# Designing a nanobody against a molybdopterin synthase subunit

The target is the sulfur carrier subunit of molybdopterin synthase from Nitrosomonadales.

Target sequence: MKIEIVYFGKPRENLNISQETVDVPDESLTLTGLLAWLSLRGELWAQEMNEDRVRCAVNQEFAGLARPLNENDEIAITAHYHGCSEFWINDSRLRPIEPRFRENPCS

Starting nanobody, the binder: EVQLVESGGGLVQTGDSLRLSCAASGSNGGGYLMAWFRQAPGKQRELVARVDSNGNIFYADFAKVRFTISRDTAKQTVYLQMSSLRPEDTAVYYCAVIQNNRLYWGQGTQVTVSS

A model of the two together, with the target as the first chain:
């Protein structure tokens, strides 16, 4: 199954990659399965693709980790800030919003 | 929930062969991706080899010539045959499995290669 992944925020910086096209094993994958598969690349990937540390969107819409993947999906992966309930992402184009847009975040 | 038990590690001499096994239990059907990793003292864990549910295999560059991954799907077991072992292969070897979109790790088996 061929998909495109776009990395934002800390995953982008720490993994030094902005996007890639990958051929994931098999049609039963979800976002959780994608994160697990990416984690097998190495220890840094395992640290960054932790379900508790990331937020994902599929085709420019936020998605829960149980969401199934489809051929040619565009998957965005960015950091999830612990203790914060939400990120703000532009609806017309998926882009992480810097934490400072939330005045006094996680108060 | 999947439980993984690695075995087959030990102390060997340079040039020896060793076969590692990883038995998965508590699986509930569906496709598996099975992999071997290793972690040498003071280094990050690195991929050695993996095999997906379709039988596609990937080897890290250092493993391509000397190591062979295989699986017995009836026994839910993955193997790593290591040949021509060198001191730099000394590490804890870990089994990893993805089943039903969840990643599981074993507790590791020590391989020590003396010169």
């Amino acid at each position: 199954m061929k998909i495109e992944i776009v990395y934002f925020g800390k995953p982008r910086e720490n993994l030094n990659i902005s996007q890639e096209t990958v051929d994931v094993p098999d049609e039963s994958l979800t976002l959780t399965g994608l994160l697990a598969w990416l984690s097998l690349r190495g220890e840094l990937w395992a640290q960054e693709m932790n379900e508790d540390r990331v937020r994902c969107a599929v085709n420019q819409e936020f998605a829960g980790l149980a969401r199934p993947l489809n051929e040619n999906d565009e998957i965005a992966i960015t950091a999830h800030y612990h203790g914060c309930s939400e990120f703000w992402i532009n609806d017309s184009r998926l882009r992480p919003i810097e934490p400072r847009f939330r005045e006094n975040p996680c108060s | 929930e999947v439980q993984l038990v690695e075995s087959g590690g030990g102390l060997v001499q340079t040039g020896d062969s060793l076969r590692l096994s990883c038995a998965a239990s508590g699986s509930n059907g569906g496709g598996y991706l099975m992999a071997w990793f290793r972690q040498a003292p003071g280094k990050q864990r690195e991929l050695v080899a993996r095999v997906d549910s379709n039988g596609n295999i990937f080897y890290a560059d250092f493993a391509k010539v000397r190591f062979t991954i295989s699986r017995d799907t009836a026994k839910q077991t993955v193997y790593l045959q290591m040949s021509s072992l060198r001191p730099e292969d000394t590490a804890v070897y870990y089994c990893a499995v993805i089943q039903n979109n969840r990643l599981y790790w074993g507790q590791g088996t020590q391989v020590t290669v003396s010169s």

The site spans a target loop containing P25, E27, L29 and T30, a helix bearing G33, A36, W37 and L40, and nearby E43. Numbering is sequential along each chain, not an antibody scheme.

Every structure and binding effect here is computed, not measured. Each mutant is made from, and compared with, the best design so far, called the reference. All changes are in the binder.

## N to D at position 101

Problem: N101 in CDR3 hydrogen-bonds to target T30 and rests against G33. In a word or two, what is the predicted consequence of aspartate here?

Solution: Decline. D101 adds hydrogen bonds to the target backbone at L29 and G33, yet the starting design remains the reference. The cost of partly burying a charge may outweigh those bonds.

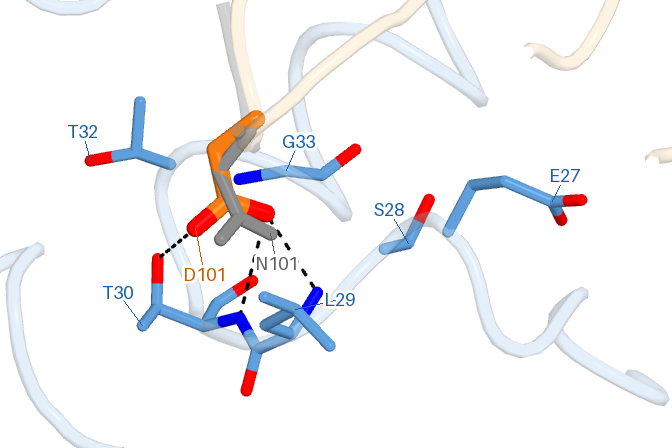
N to D at position 101, with the old side chain gray, the new one orange, and target residues including L29, T30 and G33 blue. Throughout, dashed lines are the polar contacts of just the one model drawn; the text follows the consensus of the predictions, so the two can differ.

## Y to F at position 32

Problem: Y32 in CDR1 has no lasting contact with the target. How would you summarise the predicted effect of removing its hydroxyl?

Solution: Reduced binding is predicted. F32 only grazes target E27, so the more hydrophobic ring may find too little to bury against in this pose.

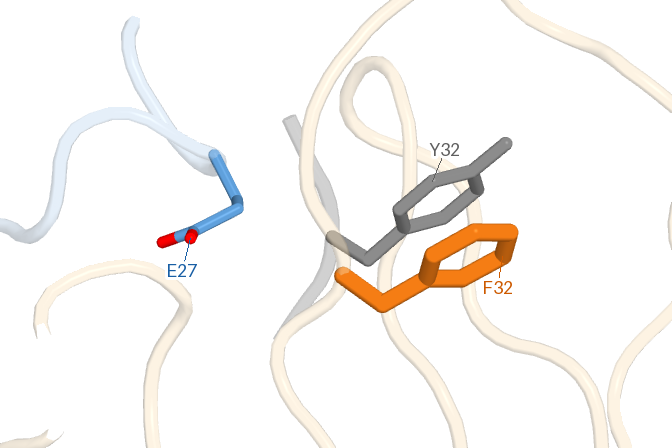
Y to F at position 32, beside target E27.

## G to A at position 31, Y to F at position 32

Problem: Neither G31 nor Y32 steadily touches the target. What happens to modelled affinity when both CDR1 residues change?

Solution: It falls sharply, and no reliable bound arrangement emerges. The pair fares worse than F32 alone, suggesting that alanine restricts the loop unhelpfully in this background.

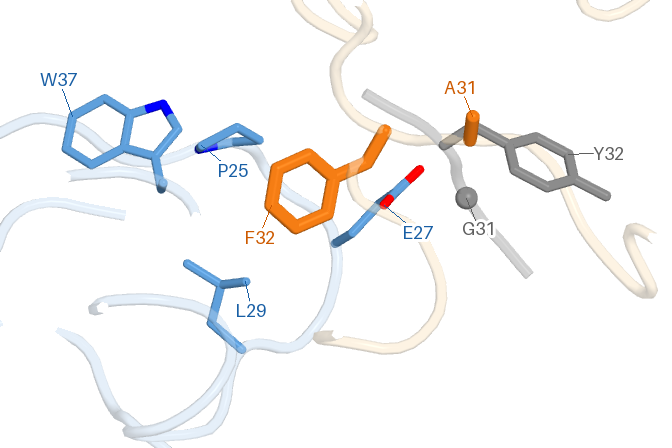
G to A at position 31 and Y to F at position 32, with target P25, E27, L29 and W37.

## F to E at position 58, Q to V at position 99

Problem: F58 in CDR2 and Q99 in CDR3 both lack stable target contacts. What is the expected effect of glutamate and valine in their places?

Solution: They are expected to enhance binding greatly, and this mutant becomes the reference. Neither new residue steadily meets the target, but binder Y32 now lies against target P25, E27 and L29. The effect is probably indirect, through loop shape or docking angle, and cannot be assigned to either change alone.

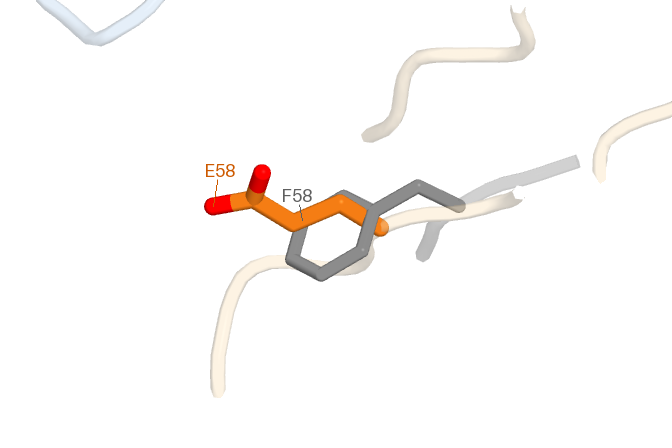
F to E at position 58, with no target residue close enough to draw.

## L to Q at position 33, S to Y at position 53

Problem: L33 in CDR1 now sits against target W37 and L40, while S53 in CDR2 brushes target P25 and E27. Does this mutant retain, exceed or fall short of the reference's predicted binding?

Solution: It falls far short. Q33 hydrogen-bonds to target W37 and Y53 meets target P25, but binder Y32 loses its packing. A polar amide may suit the hydrophobic patch poorly, or the new tyrosine may displace CDR1.

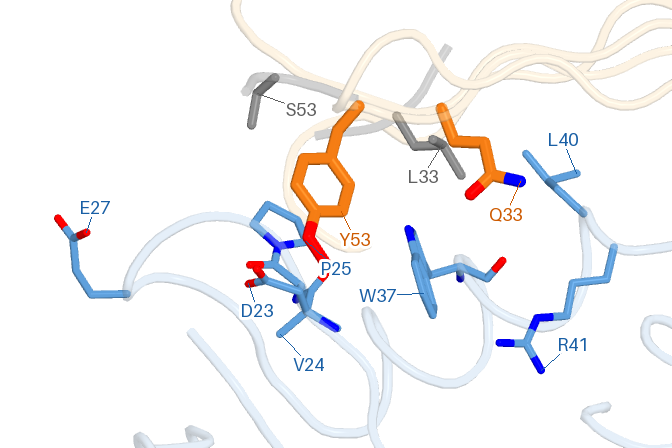
L to Q at position 33 and S to Y at position 53, with target P25, E27, W37 and L40.

## N to S at position 54, N to D at position 101

Problem: Binder N54 skims target P25 and D26, while N101 hydrogen-bonds to the target backbone at S28, T30 and G33. Briefly, what is the predicted consequence of changing both?

Solution: Steep decline. S54 has no stable contact, D101 keeps hydrogen bonds only to target T30, and binder R50 loses its bonds to the target backbone at W37 and L40. Aspartate has now appeared in two setbacks, perhaps because it is charged and lacks asparagine's side-chain donor, though serine may contribute.

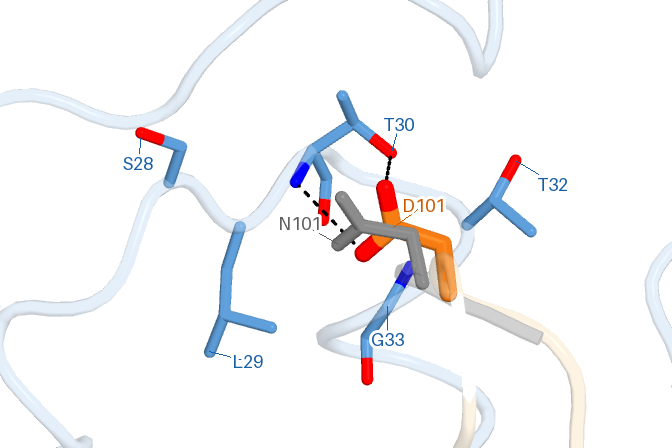
N to D at position 101, with target S28, T30, T32 and G33.

## L to V at position 33, L to I at position 103

Problem: Both binder leucines contact target L40, and L33 also meets target W37. How would you summarise the predicted effect of these beta-branched replacements?

Solution: Reduced binding is expected. I103 touches target A36 and L40, but the shorter V33 scarcely reaches its partners. Binder A96 also leaves target L40, and N101 loses its bond to target S28. Lost reach at position 33 is a plausible cause, though it is not tested alone.

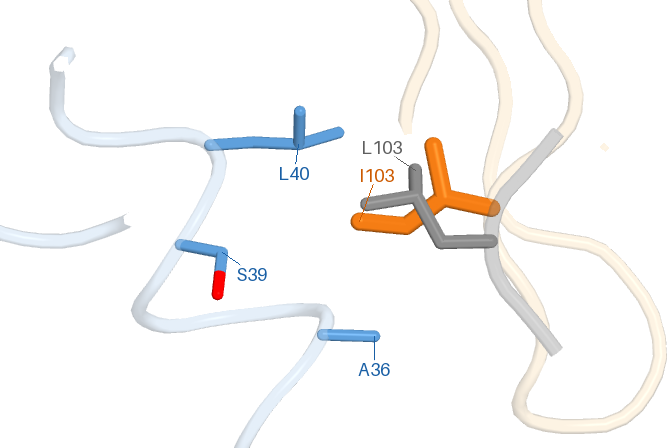
L to I at position 103, with target A36, S39 and L40.

## L to F at position 33, N to R at position 101

Problem: Binder L33 covers target W37 and L40, and N101 bonds to the backbone around target T30. What happens to predicted affinity with larger residues at both positions?

Solution: It drops steeply, leaving no dependable complex to inspect. Either the aromatic ring or the long, charged arginine could overfill a close fit.

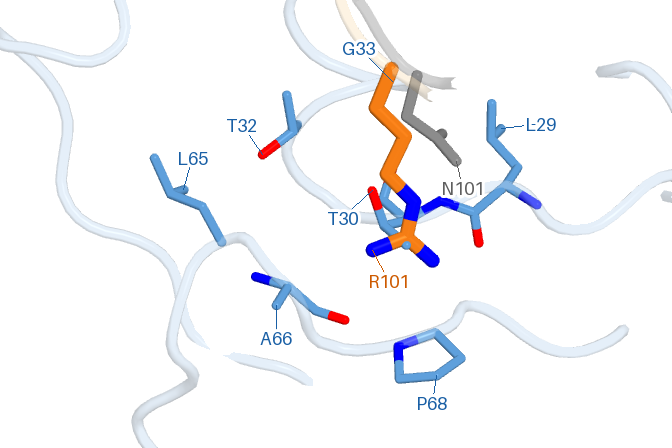
N to R at position 101, laid onto the reference pose near target L29, T30, T32 and G33.

## Y to F at position 32, alongside E58 and V99

Problem: In the current reference, binder Y32 rests on target P25, E27 and L29. What is the expected effect of removing its hydroxyl now?

Solution: It is expected to enhance binding, and F32 joins the reference. The ring keeps target P25 and L29 and reaches W37, a nonpolar setting that probably suits phenylalanine better. The same change hurt when this residue lay clear of the target, so its value depends on its surroundings.

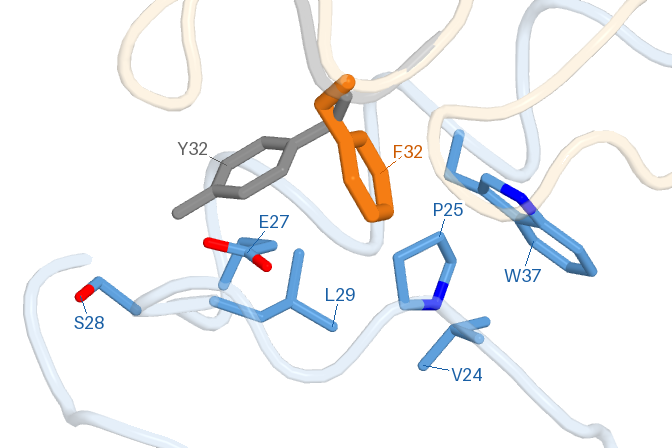
Y to F at position 32, with target P25, E27, L29 and W37.

## F to V at position 32, A to W at position 96

Problem: Binder F32 nestles among target P25, L29 and W37, and A96 in CDR3 touches target L40. Does this mutant retain, exceed or fall short of the reference's computed binding?

Solution: It falls far short, with no trustworthy docked structure. Valine may leave a gap, tryptophan may crowd target L40, or both.

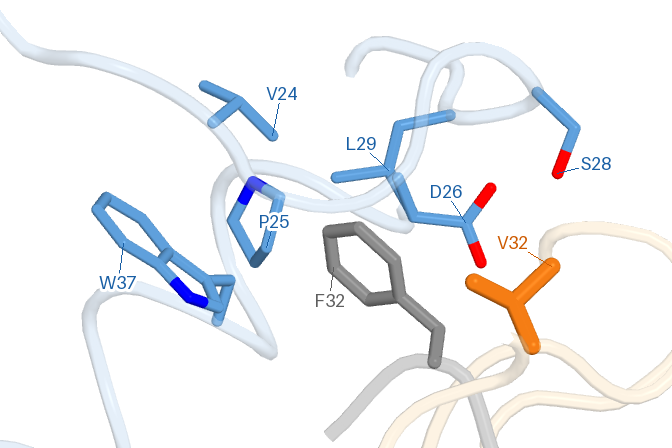
F to V at position 32, with target P25, L29 and W37.

## D to N at position 52, I to Y at position 98

Problem: D52 in CDR2 leans on target P25, and I98 in CDR3 fits against target A36, W37 and L40. In brief, what is the predicted consequence of this pair?

Solution: Severe decline. The binder cannot be placed with confidence. Tyrosine may be too bulky against the helix, although the lost charge at position 52 could also matter.

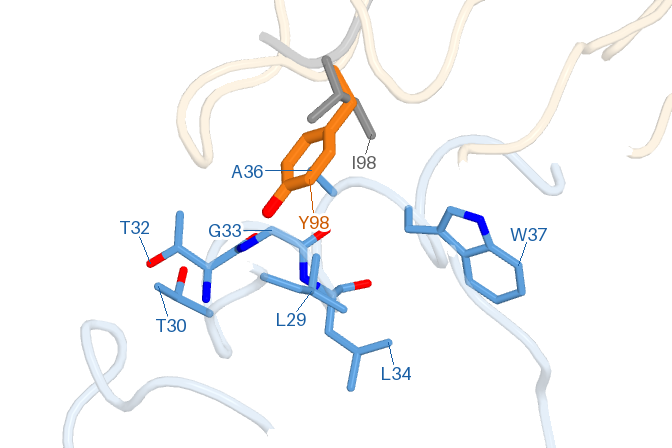
I to Y at position 98, laid onto the reference pose near target G33, A36 and W37.

## L to F at position 33, R to L at position 50

Problem: Binder L33 presses on target W37 and L40, while R50 in CDR2 hydrogen-bonds to their backbone. How would you summarise the predicted effect of replacing both?

Solution: Greatly reduced binding is predicted, with no settled pose. Leucine cannot make arginine's side-chain hydrogen bonds, and phenylalanine may crowd the same patch.

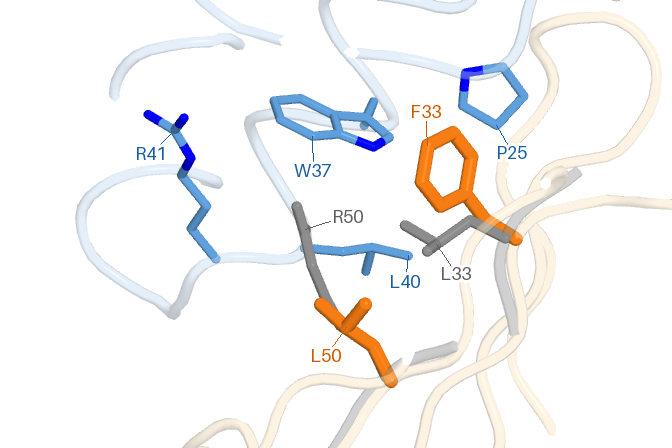
L to F at position 33 and R to L at position 50, laid onto the reference pose with target P25, W37, L40 and R41.

## R to I at position 50

Problem: Binder R50 bonds to the target helix, but also sits near the like charge of target R41. What happens to modelled affinity when isoleucine replaces it?

Solution: It falls heavily, and no convincing complex forms. This single change isolates R50, whose hydrogen bonds appear to be worth more than any relief from charge repulsion.

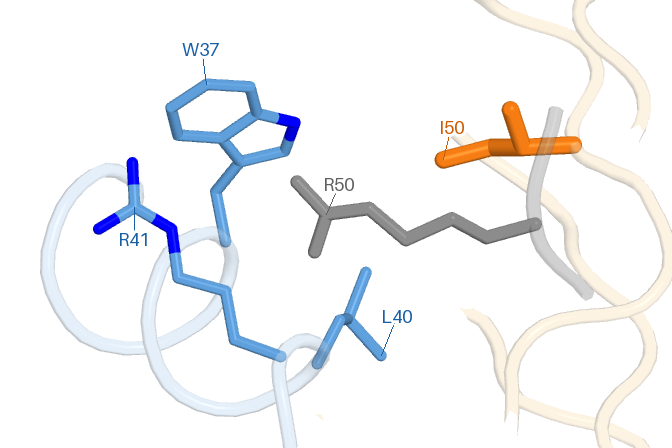
R to I at position 50, with target W37, L40 and R41.

## F to Y at position 32, L to Y at position 33

Problem: Together, binder F32 and L33 cover target P25, L29, W37 and L40. What is the expected effect of two tyrosines here?

Solution: They are expected to diminish binding greatly. Y33 contacts target P25, W37 and L40, but Y32 disengages, binder R50 loses its backbone bonds, and A96 leaves target L40. The larger residue at position 33 may push its neighbours out of place.

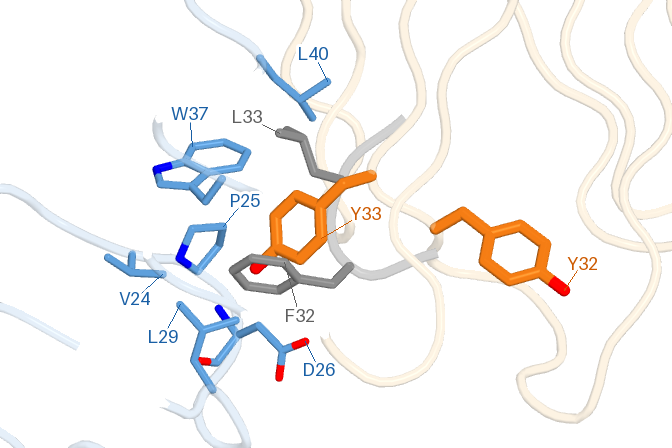
F to Y at position 32 and L to Y at position 33, with target P25, L29, W37 and L40.

## F to L at position 32

Problem: The binder's F32 ring lies among target P25, L29 and W37. Does leucine retain, exceed or fall short of the reference's predicted binding?

Solution: It roughly retains it, and the reference keeps F32. L32 holds target P25 and W37 while trading L29 for V24, suggesting that nonpolar bulk matters more here than aromaticity.

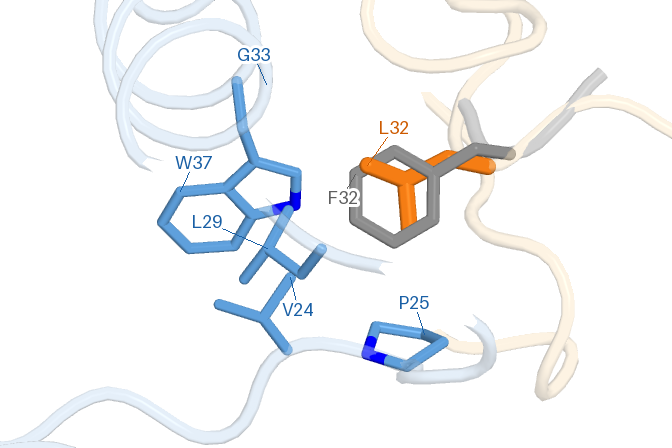
F to L at position 32, with target V24, P25, L29 and W37.

## G to A at position 31, N to G at position 54

Problem: Binder G31 has no regular target contact, while N54 now rests against target P25. What is the predicted consequence of changing both?

Solution: Improvement. This mutant becomes the reference. A31 makes no stable contact and G54 only grazes target P25, so contacts do not explain the gain. Altered loop flexibility might, but neither change can be credited alone.

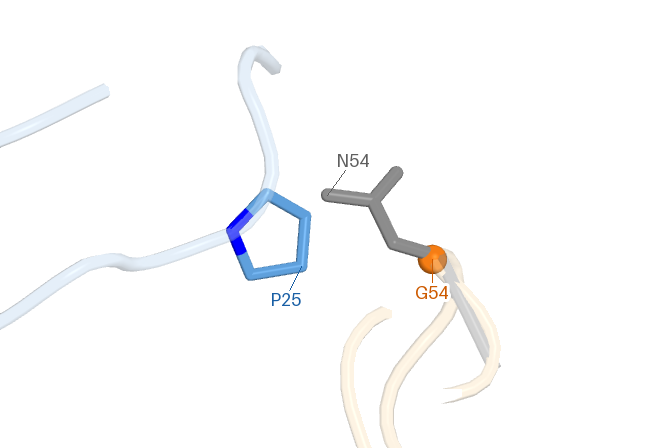
N to G at position 54, beside target P25.

## G to D at position 54

Problem: G54 in CDR2 lightly brushes target P25. How would you summarise the predicted effect of aspartate here?

Solution: Computed binding is essentially unaltered, and the reference keeps G54. D54 settles against target P25, but that contact seems to bring little net benefit.

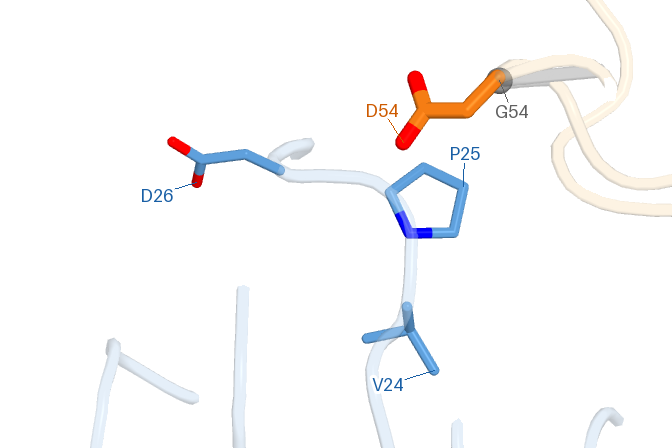
G to D at position 54, with target V24, P25 and D26.

## What this target wants from a binder

The best design overall carries A31, F32, G54, E58 and V99. It is predicted to bind far better than the start, with a confidently modelled interface.

Final sequence: EVQLVESGGGLVQTGDSLRLSCAASGSNGGAFLMAWFRQAPGKQRELVARVDSGGNIEYADFAKVRFTISRDTAKQTVYLQMSSLRPEDTAVYYCAVIVNNRLYWGQGTQVTVSS

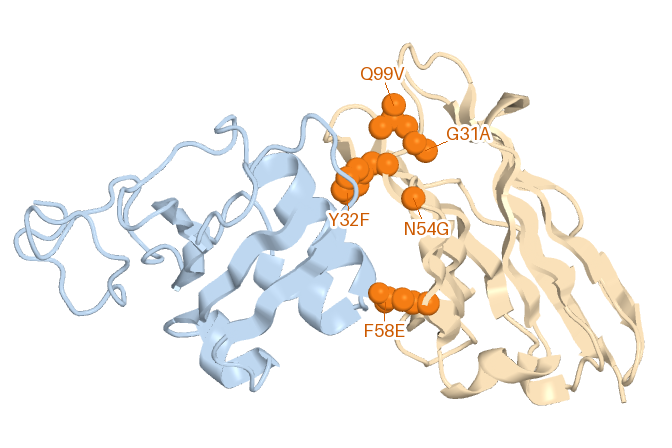
The final complex, with the target pale blue, the binder pale orange, and side chains that differ from the start as orange spheres.

The predictions favor a closely fitted nonpolar surface over target W37 and L40. Binder L33 and I98 touch both, while F37, A96, L103 and W105 surround L40. Binder position 32 suits phenylalanine or leucine once it is seated against target P25 and W37, an arrangement that follows the paired introduction of E58 and V99.

They also favor hydrogen bonds to the target backbone, from arginine at binder position 50 and neutral asparagine at 101. In the final model, binder R45 adds a salt bridge to target E43, and binder S53 a hydrogen bond to target E27. Position 54 is more forgiving, accepting glycine or aspartate.

The predictions argue against a hydrophobic replacement for binder R50 or a charge at 101. On the less certain evidence of paired changes, they also discourage replacing L33, shrinking position 32 to valine, or putting large aromatic side chains at 53, 96 or 98.